# Side-chain replacements in a minibinder against a DUF6950 protein

The target is a DUF6950 domain-containing protein from Alphaproteobacteria: MSRAMQLIDYLDAVRAKRFRPGSHDCGMYVAGWVKVATGVDHGERWRGRYRSMAGLTRVMAQDGFASHVDYIASLFPEIPPAVAQVGDLAVCEGSAMGIFASDRVFVLRPDGLGHLSRLKAERAFQI

The starting design is a helical minibinder of 63 residues: SYEDLSPGHKQALAWVRQMVLDGKSRRAIKNFIAEGFKRFGTDLAFVLFIMVMQTRAELAAAQ

Folding the sequences together gives this model.
């Protein structure tokens, strides 16, 4: 299965899930994709340890990370957004994590799975 | 973009929308998108998926 079709299958599987910090949020959503793509669950360390985004910040600070973006940066090489490929990770809207598709980045927000122009990606990480 | 799509691509979009409206399975819709990917590449596959997402959201809002 191509990476594009793997991602479409993942996005379809999670699109109906309710946003819940600590289990299904912008960080856990991308961690779920990384698990599909690589077999490694980088979200396991944090899952269930917070119930708000402020809580995530505190938990990560306890472990020496300034933010969930800094945690991702510790795991994957940062690349220019312009060269990001399907399945690579994006930072949008200051700190929201997303997944690159073709022309779009898919981002999980409190109101559900959405998408925006990949030109809005501020940072990118290769997985 | 949407407006730059060929007539064949526009037909594929209309087809996948109708598949969602007809209640076709997730597998059937995925297979259709996979054929779009195979024939026309990544861009069409994600445009088809976005149509699926939008149509499912429309159906959910109508209930």
């Amino acid at each position: 299965m191509s990476r594009a079709m793997q991602l479409i299958d993942y996005l379809d599987a999670v699109r109906a899930k309710r946003f819940r910090p600590g289990s299904h949020d912008c960080g856990m959503y991308v961690a779920g994709w990384v698990k599909v793509a690589t077999g490694v669950d980088h979200g396991e360390r944090w899952r269930g340890r917070y119930r708000s985004m402020a809580g995530l910040t505190r938990v990560m600070a306890q472990d020496g990370f300034a933010s969930h973006v800094d945690y991702i940066a510790s795991l994957f090489p940062e690349i220019p957004p312009a060269v990001a490929q399907v399945g690579d990770l994006a930072v949008c809207e200051g700190s929201a994590m997303g997944i690159f598709a073709s022309d779009r980045v898919f981002v999980l927000r409190p109101d559900g799975l959405g998408h925006l122009s990949r030109l809005k990606a501020e940072r990118a990480f290769q997985i | 973009s949407y407006e730059d799509l060929s007539p064949g691509h526009k037909q594929a979009l209309a087809w996948v929308r109708q598949m969602v409206l007809d209640g076709k399975s997730r597998r059937a819709i995925k297979n259709f998108i996979a054929e779009g990917f195979k024939r026309f590449g990544t861009d069409l596959a994600f445009v088809l998926f976005i149509m699926v997402m939008q149509t499912r959201a429309e159906l959910a809002a109508a209930q």

On the target, the site includes a helix bearing nonpolar Ala4, Met5, Leu7, Ile8 and Leu11 and charged Asp9, Asp12 and Arg15. Loops contribute Ser2, Val86 and Ala101 to Asp103, while strands supply Phe106, Leu113 and His115. The binder faces this surface with helices 2 and 3.

All structures and binding changes here are computed, and none has been checked by measurement. Each mutant is compared with the running best, initially the starting design.

## Phe37→Gly

Phe37, in binder helix 2, rests against target Ser2, Ala4 and Met5. With Phe37→Gly, predicted affinity stays about where it was. Glycine makes no lasting contact, so the ring probably contributes little overall.

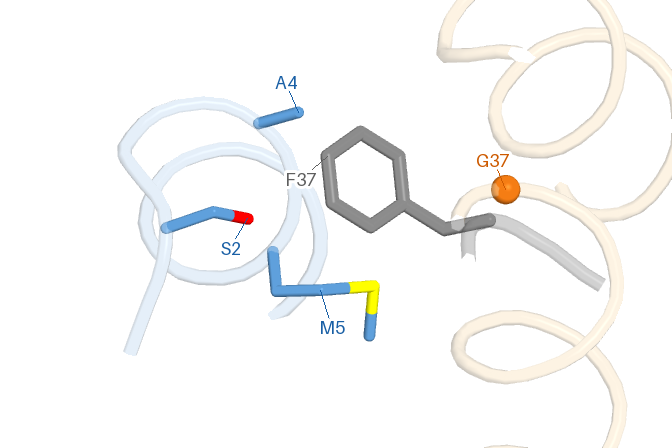
Phe37→Gly, with the old side chain gray, the new residue orange, and target Ser2, Ala4 and Met5 blue. These views use one predicted model apiece and draw its polar contacts as dashes; the description keeps to bonds found in a majority of the models.

## Ala45→Phe

Ala45, in binder helix 3, just grazes target Ile8. The Ala45→Phe mutant shows much poorer predicted binding. No reliable bound arrangement emerges, perhaps because there is no room for a ring.

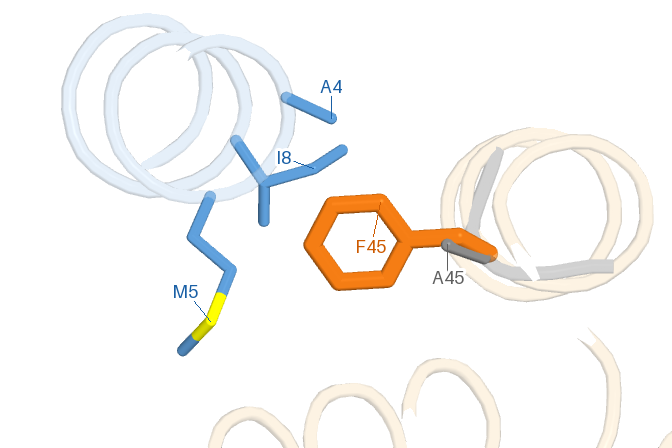
Ala45→Phe beside target Ala4, Met5 and Ile8.

## Lys30→Arg

Lys30, in binder helix 2, lies against target Asp9 in a salt bridge. The Lys30→Arg mutant is predicted to bind far better and becomes the running best. Arginine keeps the bridge and packs against target Met5, suggesting that its longer reach and flat guanidinium group let it serve both neighbors.

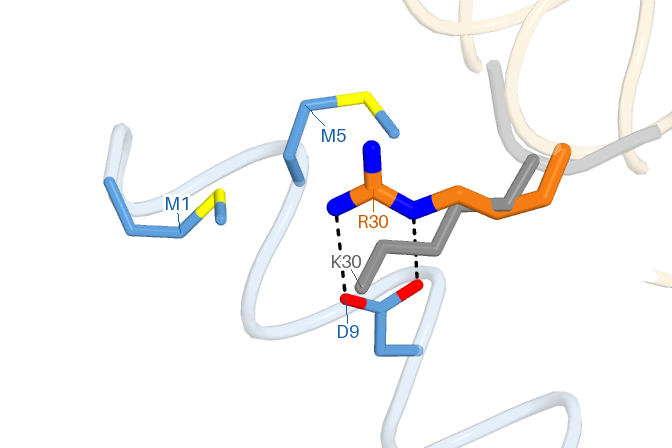
Lys30→Arg with target Met1, Met5 and Asp9.

## Arg27→Glu

Arg27, in binder helix 2, has no stable partner on the target. Consider Arg27→Glu, which tends to leave computed binding alone. Glutamate finds no partner either, which may explain why reversing the charge is tolerated.

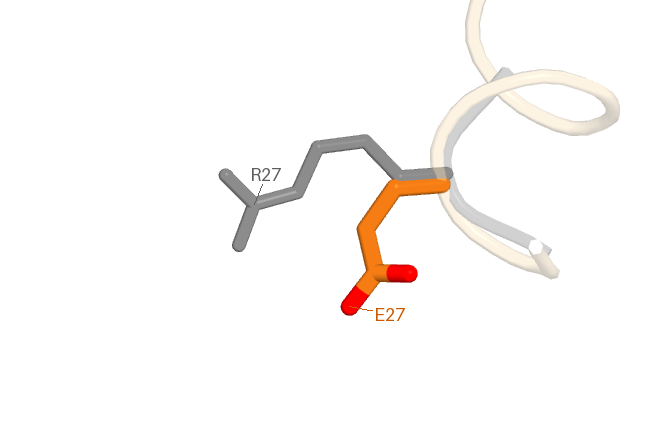
Arg27→Glu, with no target residue near enough to draw.

## Phe46→Ile

Phe46, in binder helix 3, sits among target Ala4, Leu7, Ile8, Val86 and Ala101. Following Phe46→Ile, the target is expected to be bound less well than by the running best. Isoleucine touches target Ile8, Ala101 and Ser102, while binder Thr42 picks up target Ala4. The shorter, branched side chain probably underfills the pocket.

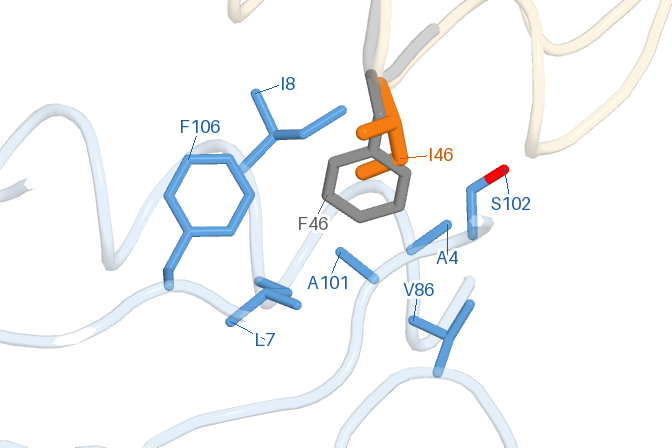
Phe46→Ile among target Ala4, Leu7, Ile8, Val86 and Ala101.

## Phe46→Ile and Ile50→Tyr

Two replacements are made in binder helix 3: Phe46→Ile in that pocket, and Ile50→Tyr, where isoleucine meets target Phe106 and His115. The predicted outcome is a steep decline, with no dependable placement of the binder. Since Phe46→Ile alone costs less, the bulky tyrosine probably adds to the damage.

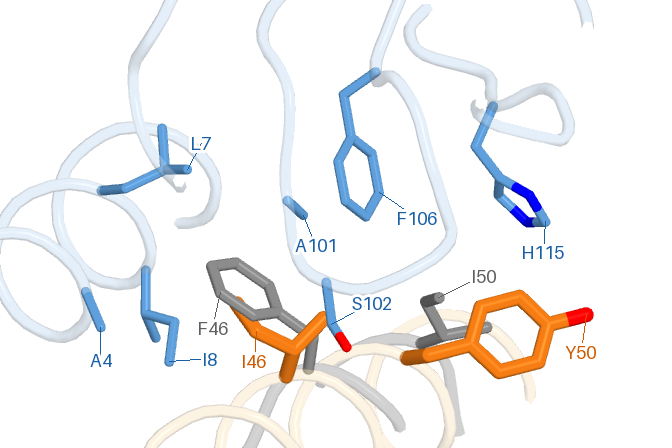
Phe46→Ile and Ile50→Tyr near target Ile8, Ala101, Phe106 and His115.

## Phe37→Glu

Binder Phe37 still contacts target Ser2, Ala4 and Met5. With Phe37→Glu, predicted affinity rises, and the replacement is carried forward. Glutamate trades the packing for a hydrogen bond to target Ser2. Because glycine here changes little, the gain plausibly comes from the new polar group rather than from removing the ring.

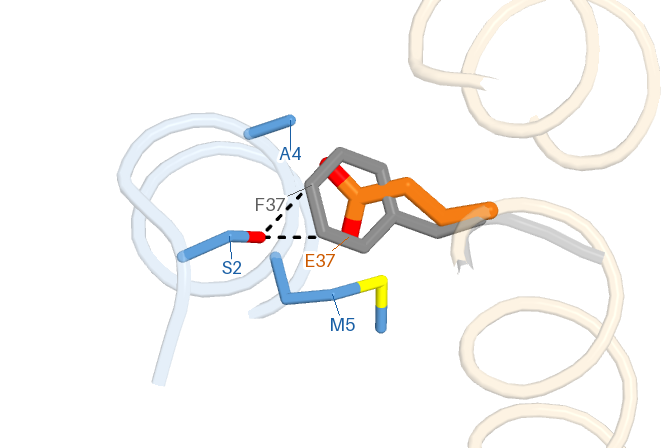
Phe37→Glu beside target Ser2, Ala4 and Met5.

## Phe49→Arg

Phe49, in binder helix 3, covers target Ile8, Leu11, Asp12 and Phe106. The Phe49→Arg mutant shows far poorer modelled binding, and its position on the target is uncertain. Burying a charge on this mostly nonpolar patch likely costs more than the nearby aspartate could repay.

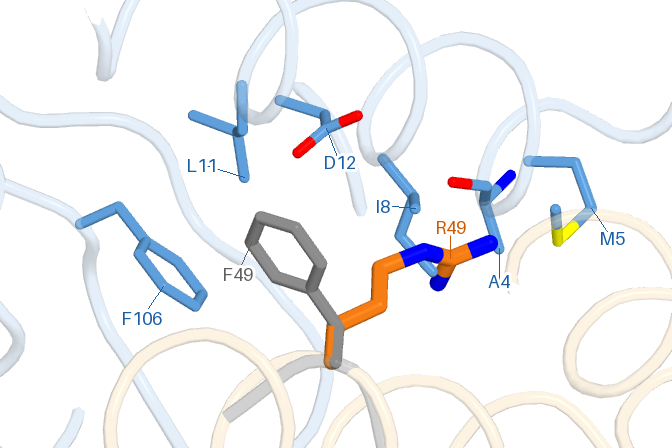
Phe49→Arg, superimposed on the earlier design's pose, with target Ile8, Leu11, Asp12 and Phe106.

## Arg26→Lys

Arg26, in binder helix 2, forms a salt bridge with target Asp12. The Arg26→Lys mutant is predicted to bind about as well. Lysine loses the bridge and lies near the similarly charged target Arg15, so this ion pair seems to matter little.

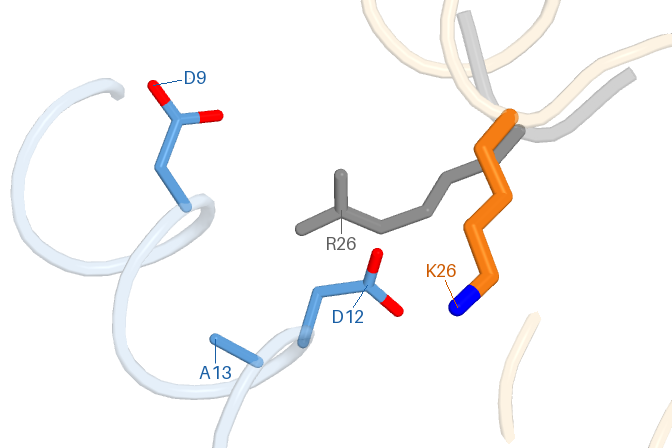
Arg26→Lys with target Asp9, Asp12 and Ala13.

## Phe46→Tyr

Binder Phe46 now touches target Ser102 as well as its original pocket neighbors. Consider Phe46→Tyr, which sharply worsens computed binding. Tyrosine touches the same residues, so the contacts do not explain the loss. One possibility is that its hydroxyl is buried without a partner.

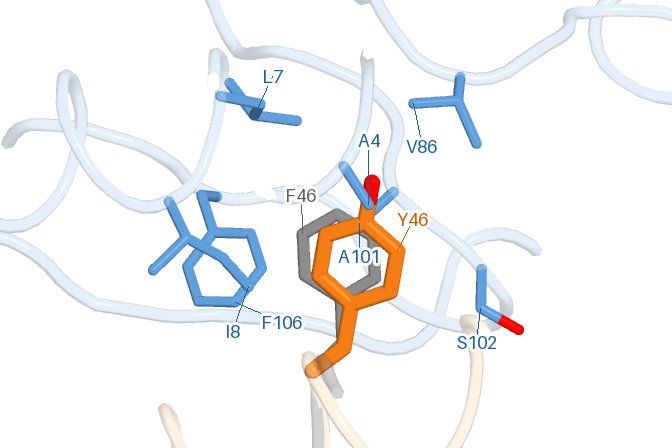
Phe46→Tyr among target Leu7, Ile8, Val86, Ala101 and Ser102.

## Phe46→Trp

Binder Phe46 spans the pocket from the target's helix to its loop residue Val86. Following Phe46→Trp, the target is expected to be bound far worse than by the running best. Tryptophan gains target Leu11 and Phe106 but loses Val86, and binder Arg30 adds packing against target Asp9. The larger ring may fit awkwardly despite its wider reach.

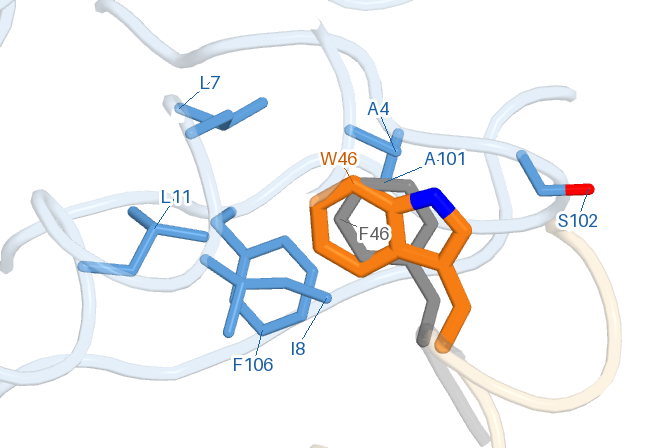
Phe46→Trp among target Leu7, Ile8, Leu11, Ala101 and Phe106.

## Trp15→Glu and Val47→Lys

Neither Trp15 in binder helix 1 nor Val47 in helix 3 keeps contact with the target. They become glutamate and lysine, respectively. The predicted outcome is an improvement, and both replacements join the running best. Lys47 forms a salt bridge with target Asp103, while Glu15 remains without a target partner. The bridge is a plausible cause, but neither replacement is tested alone.

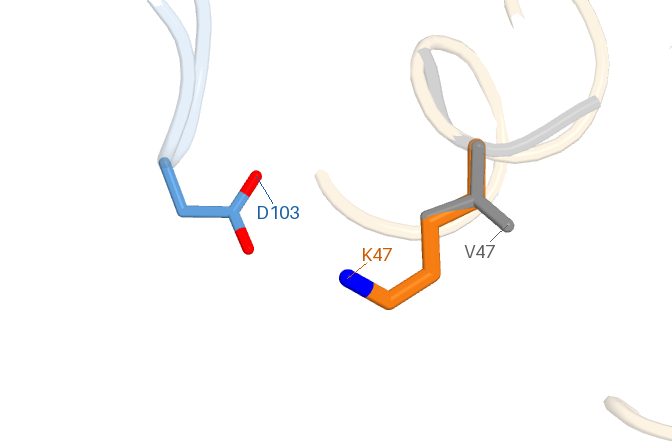
Val47→Lys beside target Asp103.

## Asp43→Asn and Met53→Val

In binder helix 3, Asp43 touches and hydrogen-bonds to target Ser102, and Met53 leans on target Leu113. With Asp43→Asn and Met53→Val, predicted affinity holds roughly steady. Asparagine preserves both interactions, while valine meets target Arg15 instead. Both positions appear tolerant, although opposing effects could cancel.

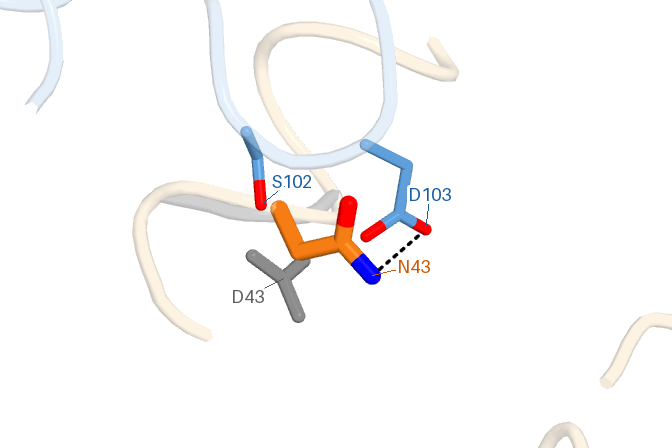
Asp43→Asn beside target Ser102 and Asp103.

## Met53→Leu

Binder Met53 remains against target Leu113. The Met53→Leu mutant shows essentially unchanged predicted binding. Leucine only brushes target Arg15, Phe106 and Leu113, suggesting that close packing here is dispensable.

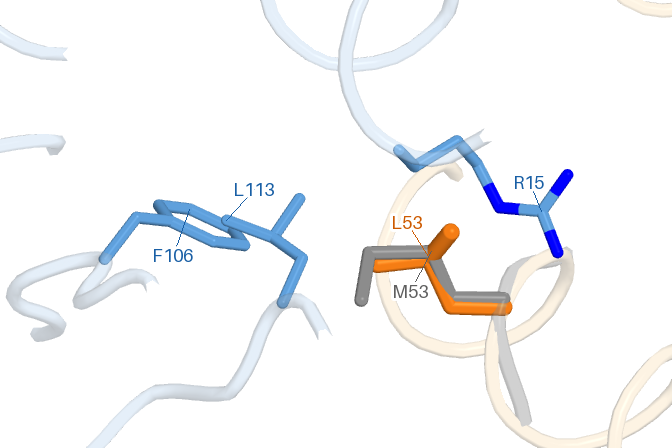
Met53→Leu with target Arg15, Phe106 and Leu113.

## Ala34→Leu

Ala34, in binder helix 2, touches target Met5. The Ala34→Leu mutant is predicted to bind about as well. Leucine keeps that contact, and binder Arg30 gains packing against target Asp9. The extra bulk apparently finds little useful surface to cover.

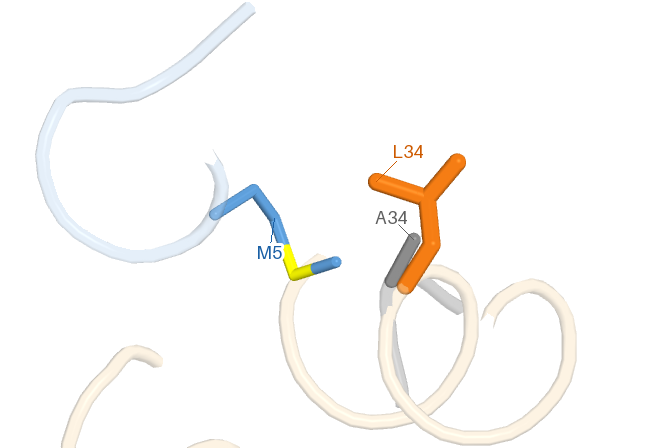
Ala34→Leu beside target Met5.

## Asp43→Lys

Binder Asp43 hydrogen-bonds to target Ser102. Consider Asp43→Lys, which tends to leave modelled binding alone. Lysine lies along target Ser102 and Asp103 without a hydrogen bond or salt bridge, so the original bond seems replaceable.

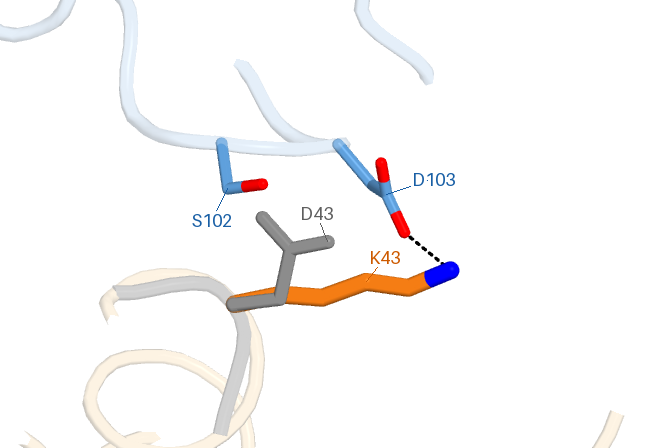
Asp43→Lys with target Ser102 and Asp103.

## Asp43→Leu and Phe46→Trp

Binder Asp43 bonds to target Ser102, beside the pocket holding binder Phe46. Following Asp43→Leu and Phe46→Trp, the target is expected to be bound worse than by the running best. Leucine scarcely reaches the serine, and tryptophan again exchanges target Val86 for Leu11 and Phe106, probably fitting poorly. The loss is smaller than with tryptophan alone, but the running best has since changed, so leucine cannot be credited.

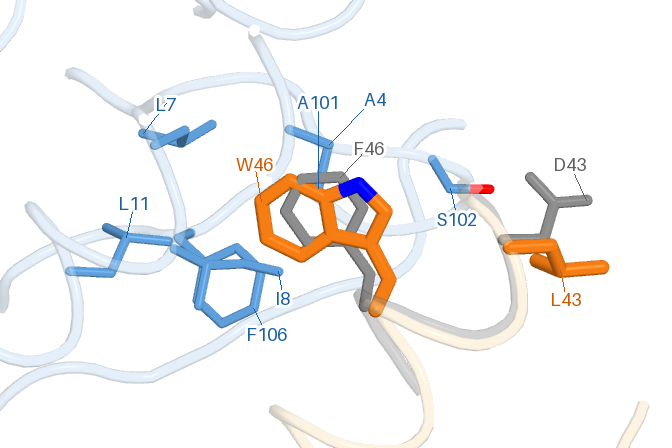
Asp43→Leu and Phe46→Trp near target Ile8, Leu11, Ser102 and Phe106.

## Phe46→His

Binder Phe46, in the pocket lined by target Leu7, Ile8 and Val86, is replaced by histidine. The predicted outcome is a large decline. Histidine hydrogen-bonds to the backbone of target Ser102 but loses Leu7, while binder Thr42 meets target Ala4. The bond probably cannot compensate for a smaller, polar ring in nonpolar surroundings.

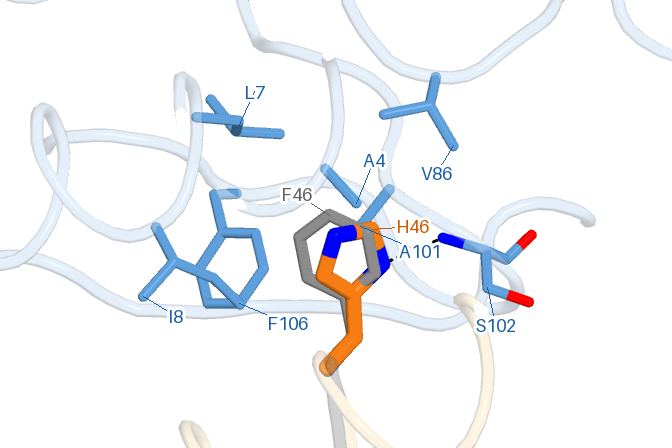
Phe46→His among target Ala4, Leu7, Ile8, Val86 and Ser102.

## The design with Trp15→Glu, Lys30→Arg, Phe37→Glu and Val47→Lys

The best design of the series is predicted to bind far better than the start, and its interface is modelled with confidence.

Its sequence is: SYEDLSPGHKQALAEVRQMVLDGKSRRAIRNFIAEGEKRFGTDLAFKLFIMVMQTRAELAAAQ

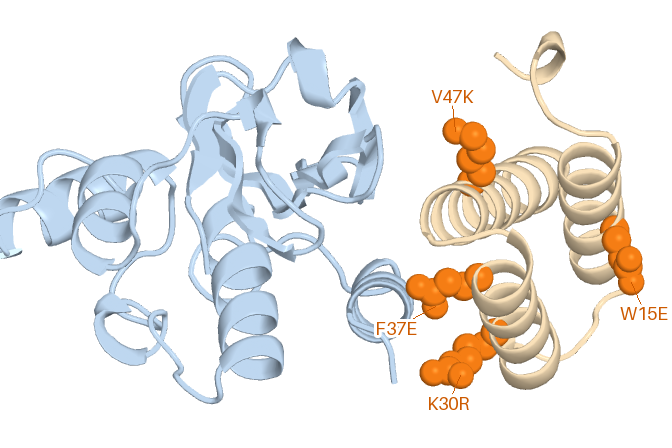
The final complex, with the target pale blue, the binder pale orange, and side chains differing from the start as orange spheres.

## What this target wants from a binder

The predictions favor a nonpolar core on binder helix 3. Phe46 occupies the pocket around target Leu7, Ile8 and Val86, where it outperforms isoleucine, tyrosine, tryptophan and histidine. Binder Phe49 covers target Ile8, Leu11 and Phe106, and binder Ile50 meets target Phe106 and His115. From helix 2, Ile33 and Ala34 rest on target Met5.

Around this core, the predictions favor polar side chains with specific partners: Arg30 for target Asp9 and Met5, and Glu37 for target Ser2. Lys47, paired with target Asp103, is also favored, though tested only alongside binder Glu15. Binder positions 26, 27, 34, 43 and 53 each accept some variation with little predicted effect.

The changes to avoid, by these predictions, are a ring of different size or polarity or an isoleucine at binder position 46, a bulky ring at 45, a positive charge at 49 and, probably, tyrosine at 50.